# Reading a nanobody interface on a bacterial phosphohydrolase

A lone tryptophan sits on a loop at the site this nanobody is modelled to occupy on a bacterial phosphohydrolase. The rest of the site lies on helices, where charged side chains mingle with hydrophobic ones.

Target sequence: MTTQRFESALAYAHQVHQGQTRKGTGIPYIAHILGVAAIAMEYGADEDEAIGALLHDAAEDGGGEARLAEIRARFGDAVGDIVLGCSDSLVEDPEDKLPWRERKENYLAHVESATPSVCLVSAADKLHNVRAITRDLREHGDAVWERFQGRRDGTLWYYEAVAHALVRRYWSPLTRDLQREVDELLVLAES

Starting nanobody: QLQLVESGGGLVQPGGSLRLSCEASGSTSGIYFMAWYRQAPGKQRELVAWIFDDGKADYADSVKGRFTISRDNAKNTVYLQMNSLRPEDTAIYYCAARKLESRSPSNHWGKGTPVTVSS

Predicted starting complex, target first:
């Protein structure tokens, strides 16, 4: 079920990510945003969760705390809480971010107290990413790892750790499917 | 030094049953996840059933209702009860265990136990 509120959120997400591409590719970032929202809705997201999926990177990728405040004002605190819960950093300047590994460890710790809505949107985000990595690994081999700060070993560590944390926190069809697809990625990466 | 040893495979007629066992020994501390995978000739290894250290389990759609994974913590052993077997279940069945490592996760694999379902 989608409404004019959802349309407004989609337009807002497109504007926030205008000109952005997926790291190391020419793929418009809106493709990731749409993919995450589609997965979330297929697994039963309500409207706040679907909007949260559309906006899940908006604060982290552009404007930090100020962006989060705007999201709350436009779409409500339920959406803002989801966006906050999906973010591992709200610092505006990328040079002020904590080191990659530390940010991921902090996010993993946050999952232990995450709400069902945050888990649903986070799992949709990770599932979309795992599917993309798996496809690129099959097509291009180990070159795919150069796009990630964690490289092969760090990236595999993170996706396994976050899938495990999400499925233990929120036992659902989505988190179980995420765990299965991460397991398939791990087997593929061993080849 | 973690070792996984599968047993219980064999030849069975369609509709029959087998029970696979996987005993873990050596460095077993920290295992959070154990699973059965299978690999048919010419195909990729696929996840069949898995079980967490808290007892929660899940299954591939192709085996739901026919296969049951269980564990005996006292024996460090995981079982796969396979009922209503079909020719398409023919494969080498592998036990896997995973520890959450600080650097890189990896599966620890058994050597596999063959299962053939045919008339």

Every structure and outcome here is a model's prediction, and none has been measured. Each mutant carries one nanobody edit and is compared with the incumbent, the best design so far, which changes only when a mutant scores above it. Residues are numbered sequentially along each chain, without an antibody numbering scheme.

## 1. What does asparagine do at position 100?

L100N scores far below the incumbent, the starting design. Leu100, in the nanobody's CDR3 loop, only grazes the target's His164, yet the mutant has no reliable modelled pose. So light a contact doesn't explain the drop, though leucine may help shape the loop.

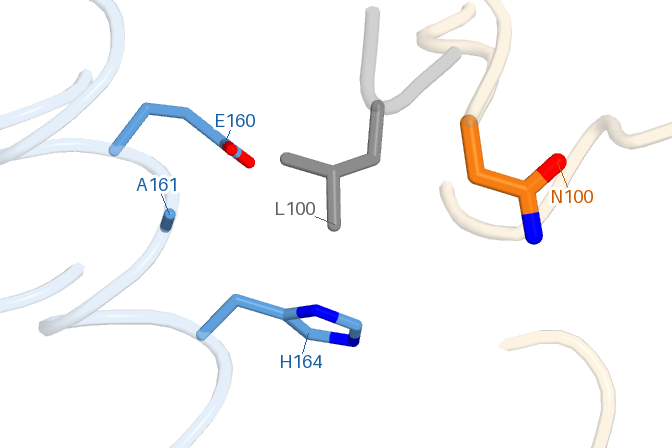
L100N overlaid on the incumbent's pose, with the old side chain gray, the new one orange and target Glu160, Ala161 and His164 blue. Throughout, dashed lines are the polar contacts of just the one model drawn; the discussion ignores those that don't recur across predictions.

## 2. Can methionine stand in for Arg98?

With R98M, the modelled interaction gets much weaker. Arg98 in CDR3 forms salt bridges with the target's Glu160 and Asp183 and rests against its Leu186. Methionine is long but uncharged, and losing those bridges may be why the mutant cannot be placed with confidence.

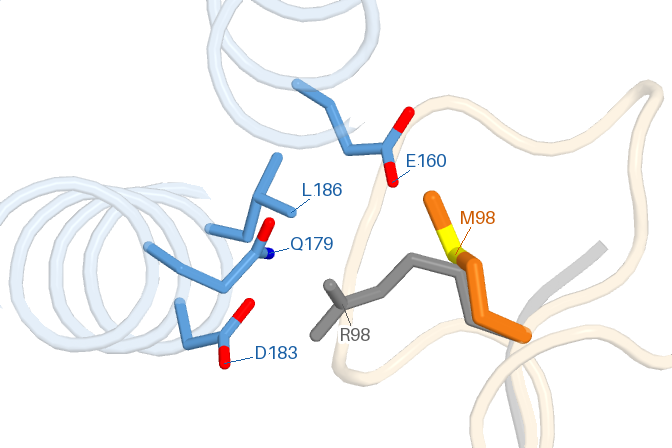
R98M overlaid on the incumbent's pose, with target Glu160, Asp183 and Leu186.

## 3. How does aspartate fare at position 104?

S104D lands far below the incumbent. Ser104 in CDR3 lies against the target's Asp153, so the edit would put two negative charges side by side. Repulsion is a plausible cause, although there is no dependable pose to check it against.

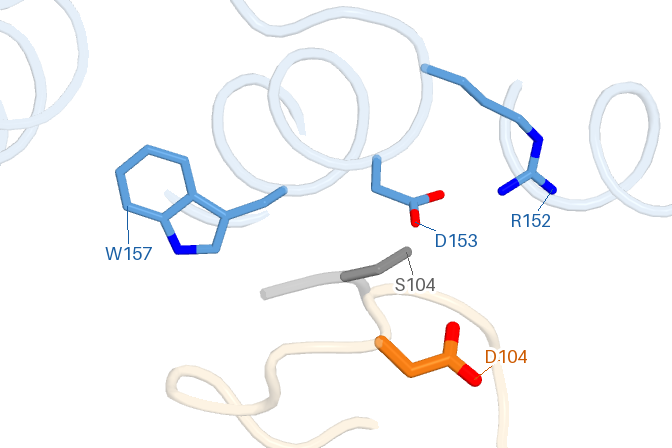
S104D with target Arg152, Asp153 and Trp157.

## 4. What happens when Trp50 becomes leucine?

W50L makes the modelled interaction far weaker. The broad ring of Trp50 in CDR2 meets the target's Gln179 and its loop tryptophan, Trp171. Leucine is also hydrophobic but probably too small to cover that surface, and the mutant's placement is uncertain.

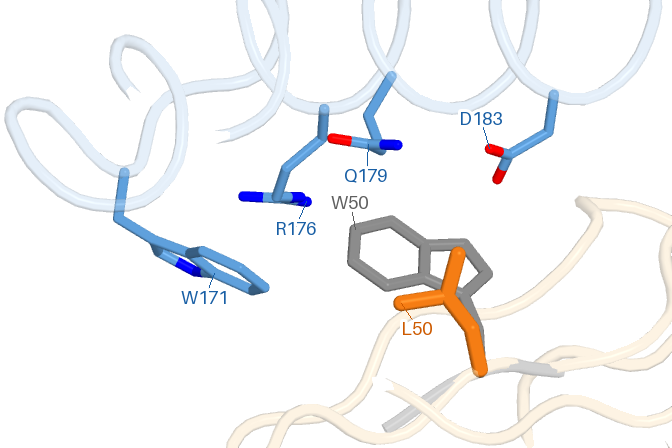
W50L overlaid on the incumbent's pose, with target Trp171 and Gln179.

## 5. Does histidine suit position 58?

D58H scores far below the incumbent. Asp58 in CDR2 touches the target's Trp171 and forms salt bridges with its Arg176 and Arg180. Histidine, being mostly neutral, presumably cannot replace that charge pairing, and no convincing pose emerges.

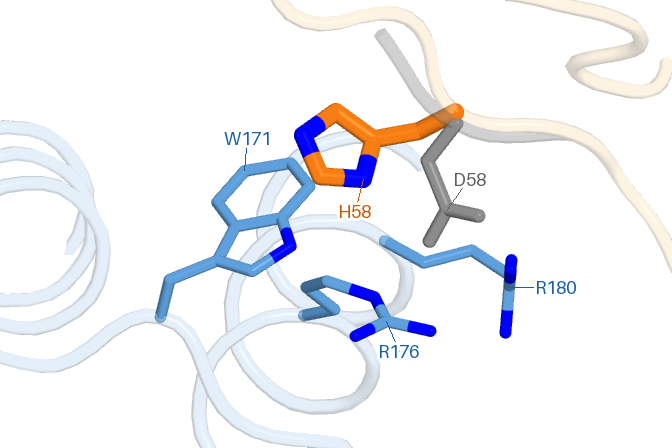
D58H overlaid on the incumbent's pose, with target Trp171, Arg176 and Arg180.

## 6. What about tyrosine at position 58?

The modelled interaction is much weaker with D58Y too. Tyrosine can stack against arginine or tryptophan, both of which the target offers here, but the mutant finds no settled pose. A ring and a hydroxyl seem a poor trade for aspartate's charge.

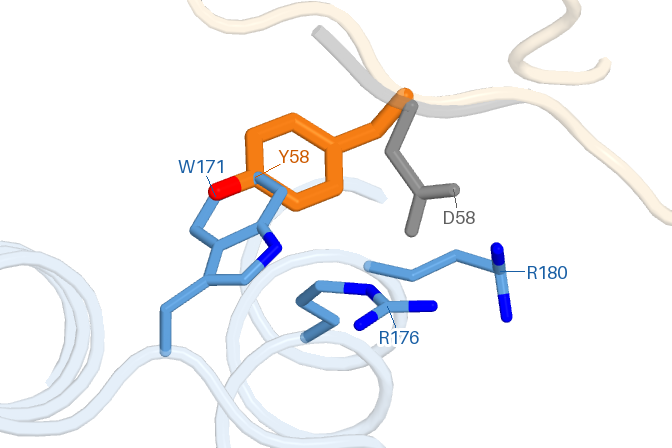
D58Y overlaid on the incumbent's pose, with target Trp171, Arg176 and Arg180.

## 7. How does tryptophan compare with Asp58?

D58W also falls far below the incumbent, with no trustworthy pose. Rings of three sizes have now fared alike. That suggests the target's arginines favor an acid, though added bulk could also be responsible.

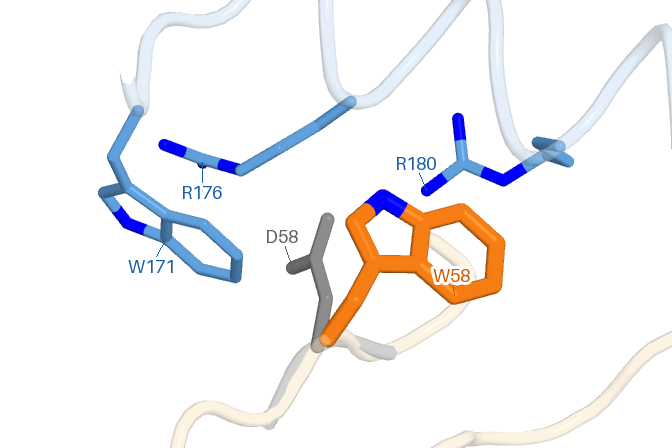
D58W overlaid on the incumbent's pose, with target Trp171, Arg176 and Arg180.

## 8. What does removing the hydroxyl of Tyr32 do?

Y32F scores below the incumbent. Tyr32 in CDR1 hydrogen-bonds to the target's Glu160 and leans on its His164. Phenylalanine keeps the ring but cannot make that bond, which may be why this mutant's pose is uncertain.

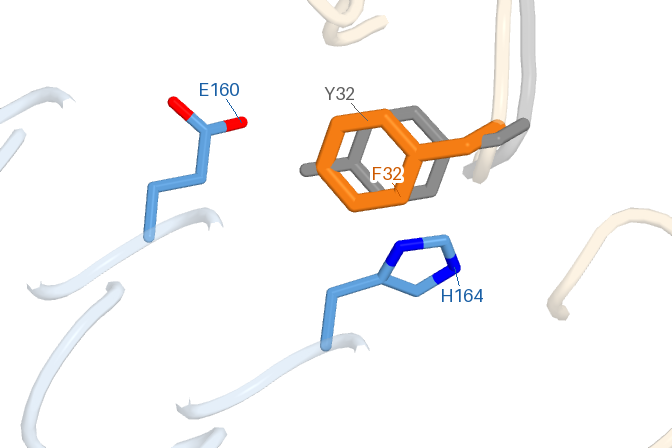
Y32F with target Glu160 and His164.

## 9. Can leucine take the place of Asp53?

The modelled interaction gets weaker with D53L. Asp53 in CDR2 forms a salt bridge with the target's Arg168. The mutant has no reliable placement, perhaps because leucine offers that arginine only a nonpolar surface.

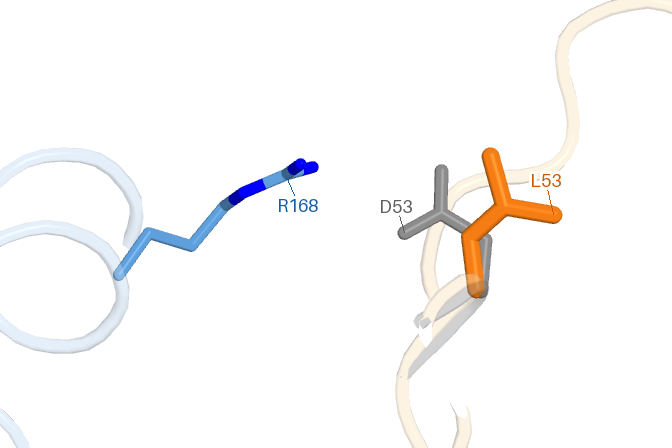
D53L overlaid on the incumbent's pose, with target Arg168.

## 10. How does glutamate fare at position 100?

L100E scores far below the incumbent, and its pose is unresolved. Leucine's faint contact with the target's His164 again explains little. Since both a neutral polar residue and a charged one do badly, hydrophobic character may be what matters here.

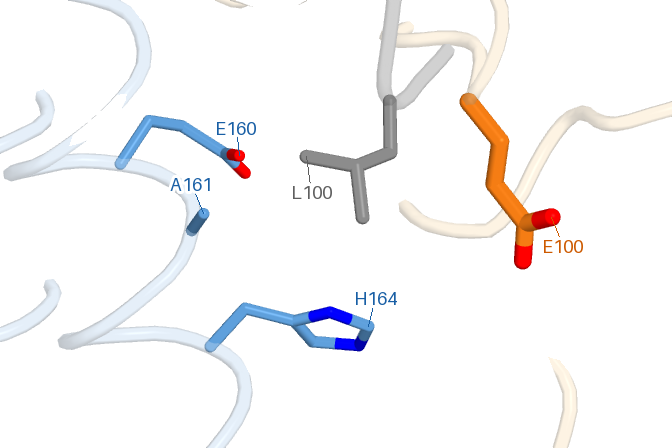
L100E overlaid on the incumbent's pose, with target Glu160, Ala161 and His164.

## 11. What happens when Lys56 becomes alanine?

K56A leaves the modelled interaction much weaker. Lys56 in CDR2 lies against the target's Trp171, and lysine's long, positively tipped chain suits an aromatic face. Alanine probably cannot reach the ring, and the mutant lacks a credible pose.

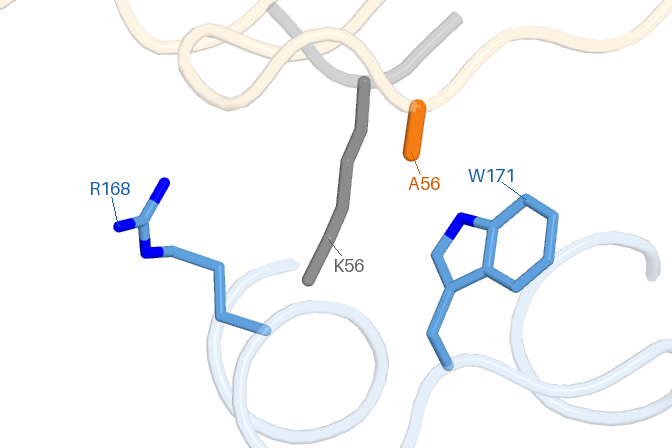
K56A with target Arg168 and Trp171.

## 12. Does phenylalanine suit position 103?

R103F scores above the starting design and becomes the incumbent. Arg103 in CDR3 only brushes the target's Arg101, Asp153 and Trp157, whereas phenylalanine settles against Arg101. Replacing a positive charge with a ring beside that arginine is the likely benefit. Elsewhere, nanobody Leu47 loses its packing with target Arg180, as does nanobody Pro105 with target Glu160.

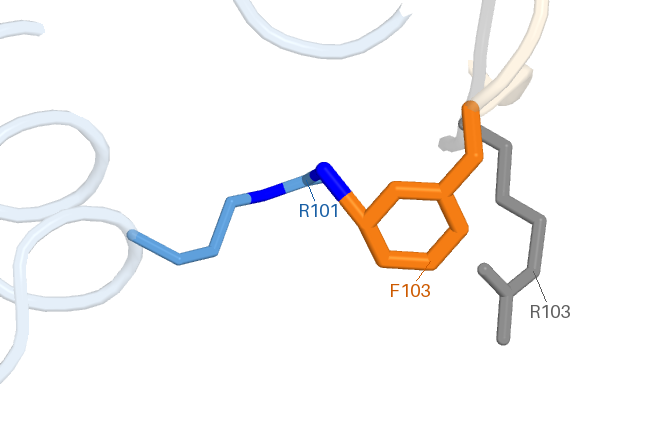
R103F with target Arg101.

## 13. Can lysine stand in for Arg98?

With R98K, the modelled interaction gets far weaker. In this incumbent, Arg98 lies against the target's Glu160 and Asp183, forming a salt bridge with the latter. Lysine keeps the charge yet yields no dependable pose, so arginine's reach and flat, hydrogen-bonding tip probably matter too.

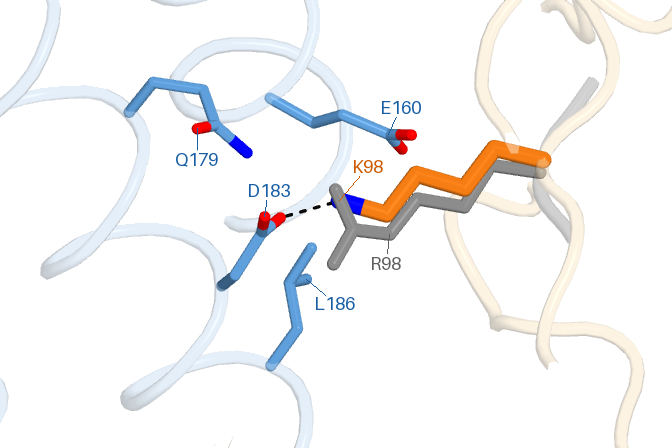
R98K with target Glu160, Asp183 and Leu186.

## 14. What does proline do at position 104?

S104P scores far above the incumbent and is carried forward with R103F. Ser104 by now barely reaches the target's Asp153, while proline fits against it and may also stiffen CDR3 in a useful shape.

Nanobody Phe33, Leu47 and Phe103 gain contacts with target Asp183, Arg180 and Asp153, respectively. Nanobody Lys64 no longer sits near the like-charged target Arg176, though nanobody Tyr32 loses its packing with target Glu160.

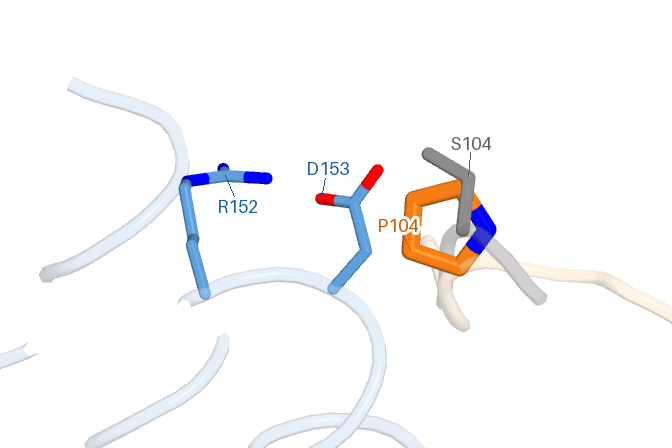
S104P with target Arg152 and Asp153.

## 15. How does phenylalanine compare with Pro105?

P105F makes the modelled interaction much weaker. Pro105 in CDR3 nestles among the target's Leu156, Trp157, Glu160 and Leu186, and phenylalanine keeps only the Leu186 contact. Nanobody Phe33 also loses target Asp183, and nanobody Lys64 is back near target Arg176. The larger ring probably fits poorly and shifts the interface.

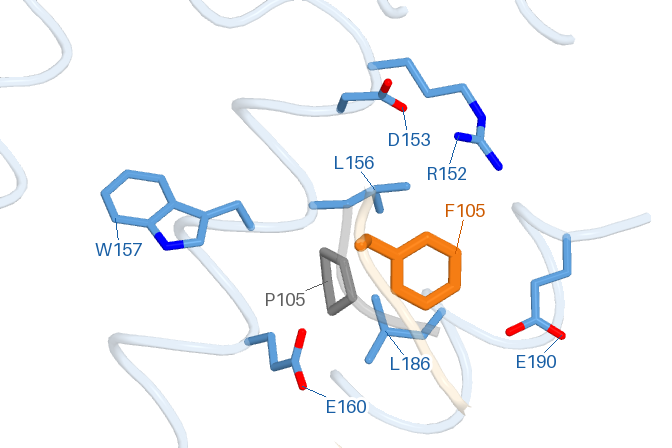
P105F with target Leu156, Trp157, Glu160 and Leu186.

## 16. What happens when Asp53 becomes tryptophan?

D53W comes in far below the incumbent. It removes the salt bridge to the target's Arg168, and the mutant cannot be reliably placed. As with leucine, the missing charge is a likely cause, perhaps compounded by bulk.

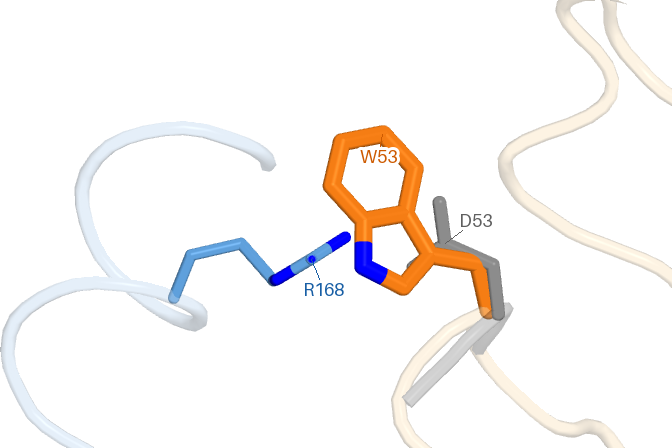
D53W overlaid on the incumbent's pose, with target Arg168.

## 17. How does Y32F fare alongside Phe103 and Pro104?

This time Y32F makes the modelled interaction stronger, and the edit is kept. Phenylalanine gives up the hydrogen bond to the target's Glu160 but rests against both Glu160 and His164. Nanobody Asn107 also gains a hydrogen bond to target Glu190. The same edit scores below the starting design, so the altered CDR3 may anchor the nanobody well enough to make the hydroxyl dispensable.

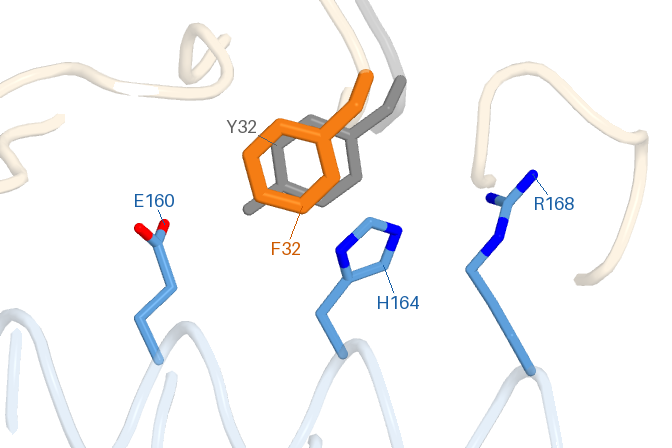
Y32F with target Glu160, His164 and Arg168.

## 18. Does asparagine suit position 98?

R98N scores far below the incumbent. Arg98 bridges the target's Glu160 and Asp183 and touches its Leu186. Short, neutral asparagine is unlikely to span those acids, and no clear pose results.

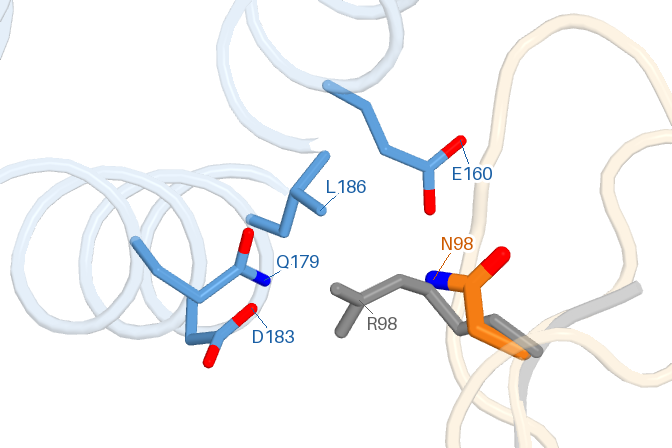
R98N overlaid on the incumbent's pose, with target Glu160, Asp183 and Leu186.

## What does this target want from a binder?

The best design combines Y32F, R103F and S104P. It scores far above the start, and its interface is predicted with confidence.

Its sequence: QLQLVESGGGLVQPGGSLRLSCEASGSTSGIFFMAWYRQAPGKQRELVAWIFDDGKADYADSVKGRFTISRDNAKNTVYLQMNSLRPEDTAIYYCAARKLESFPPSNHWGKGTPVTVSS

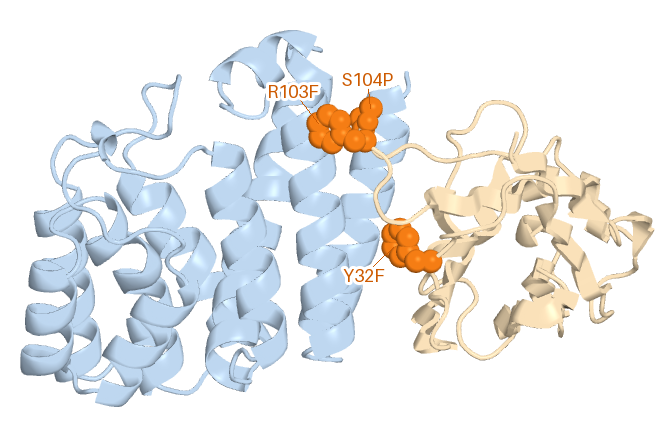
The whole final complex, with the target pale blue, the nanobody pale orange and the side chains changed by Y32F, R103F and S104P as orange spheres.

The predictions favor matched charges along the target's helices. Nanobody position 98 wants arginine between target Glu160 and Asp183, and even lysine is no substitute. Aspartate is preferred at position 58, facing target Arg176. It is also preferred at 53, although that residue's salt bridge is absent from the final model.

Around target Trp171, the models favor the nanobody's broad Trp50 and long Lys56. In CDR3 they favor Leu100, for unclear reasons, and the run of Phe103, Pro104 and Pro105, which covers the target helix from Asp153 to Glu160. Phe103 ends up against target Asp153, Gly154 and Trp157 rather than Arg101. Phenylalanine at nanobody position 32 scores above tyrosine with this CDR3, but below it with the starting one.

The predictions argue against replacing the nanobody's paired aspartates with hydrophobic or aromatic residues, or shrinking its side chains beside target Trp171. They also disfavor a polar residue at nanobody position 100, an acid at 104 and a bulky ring at 105.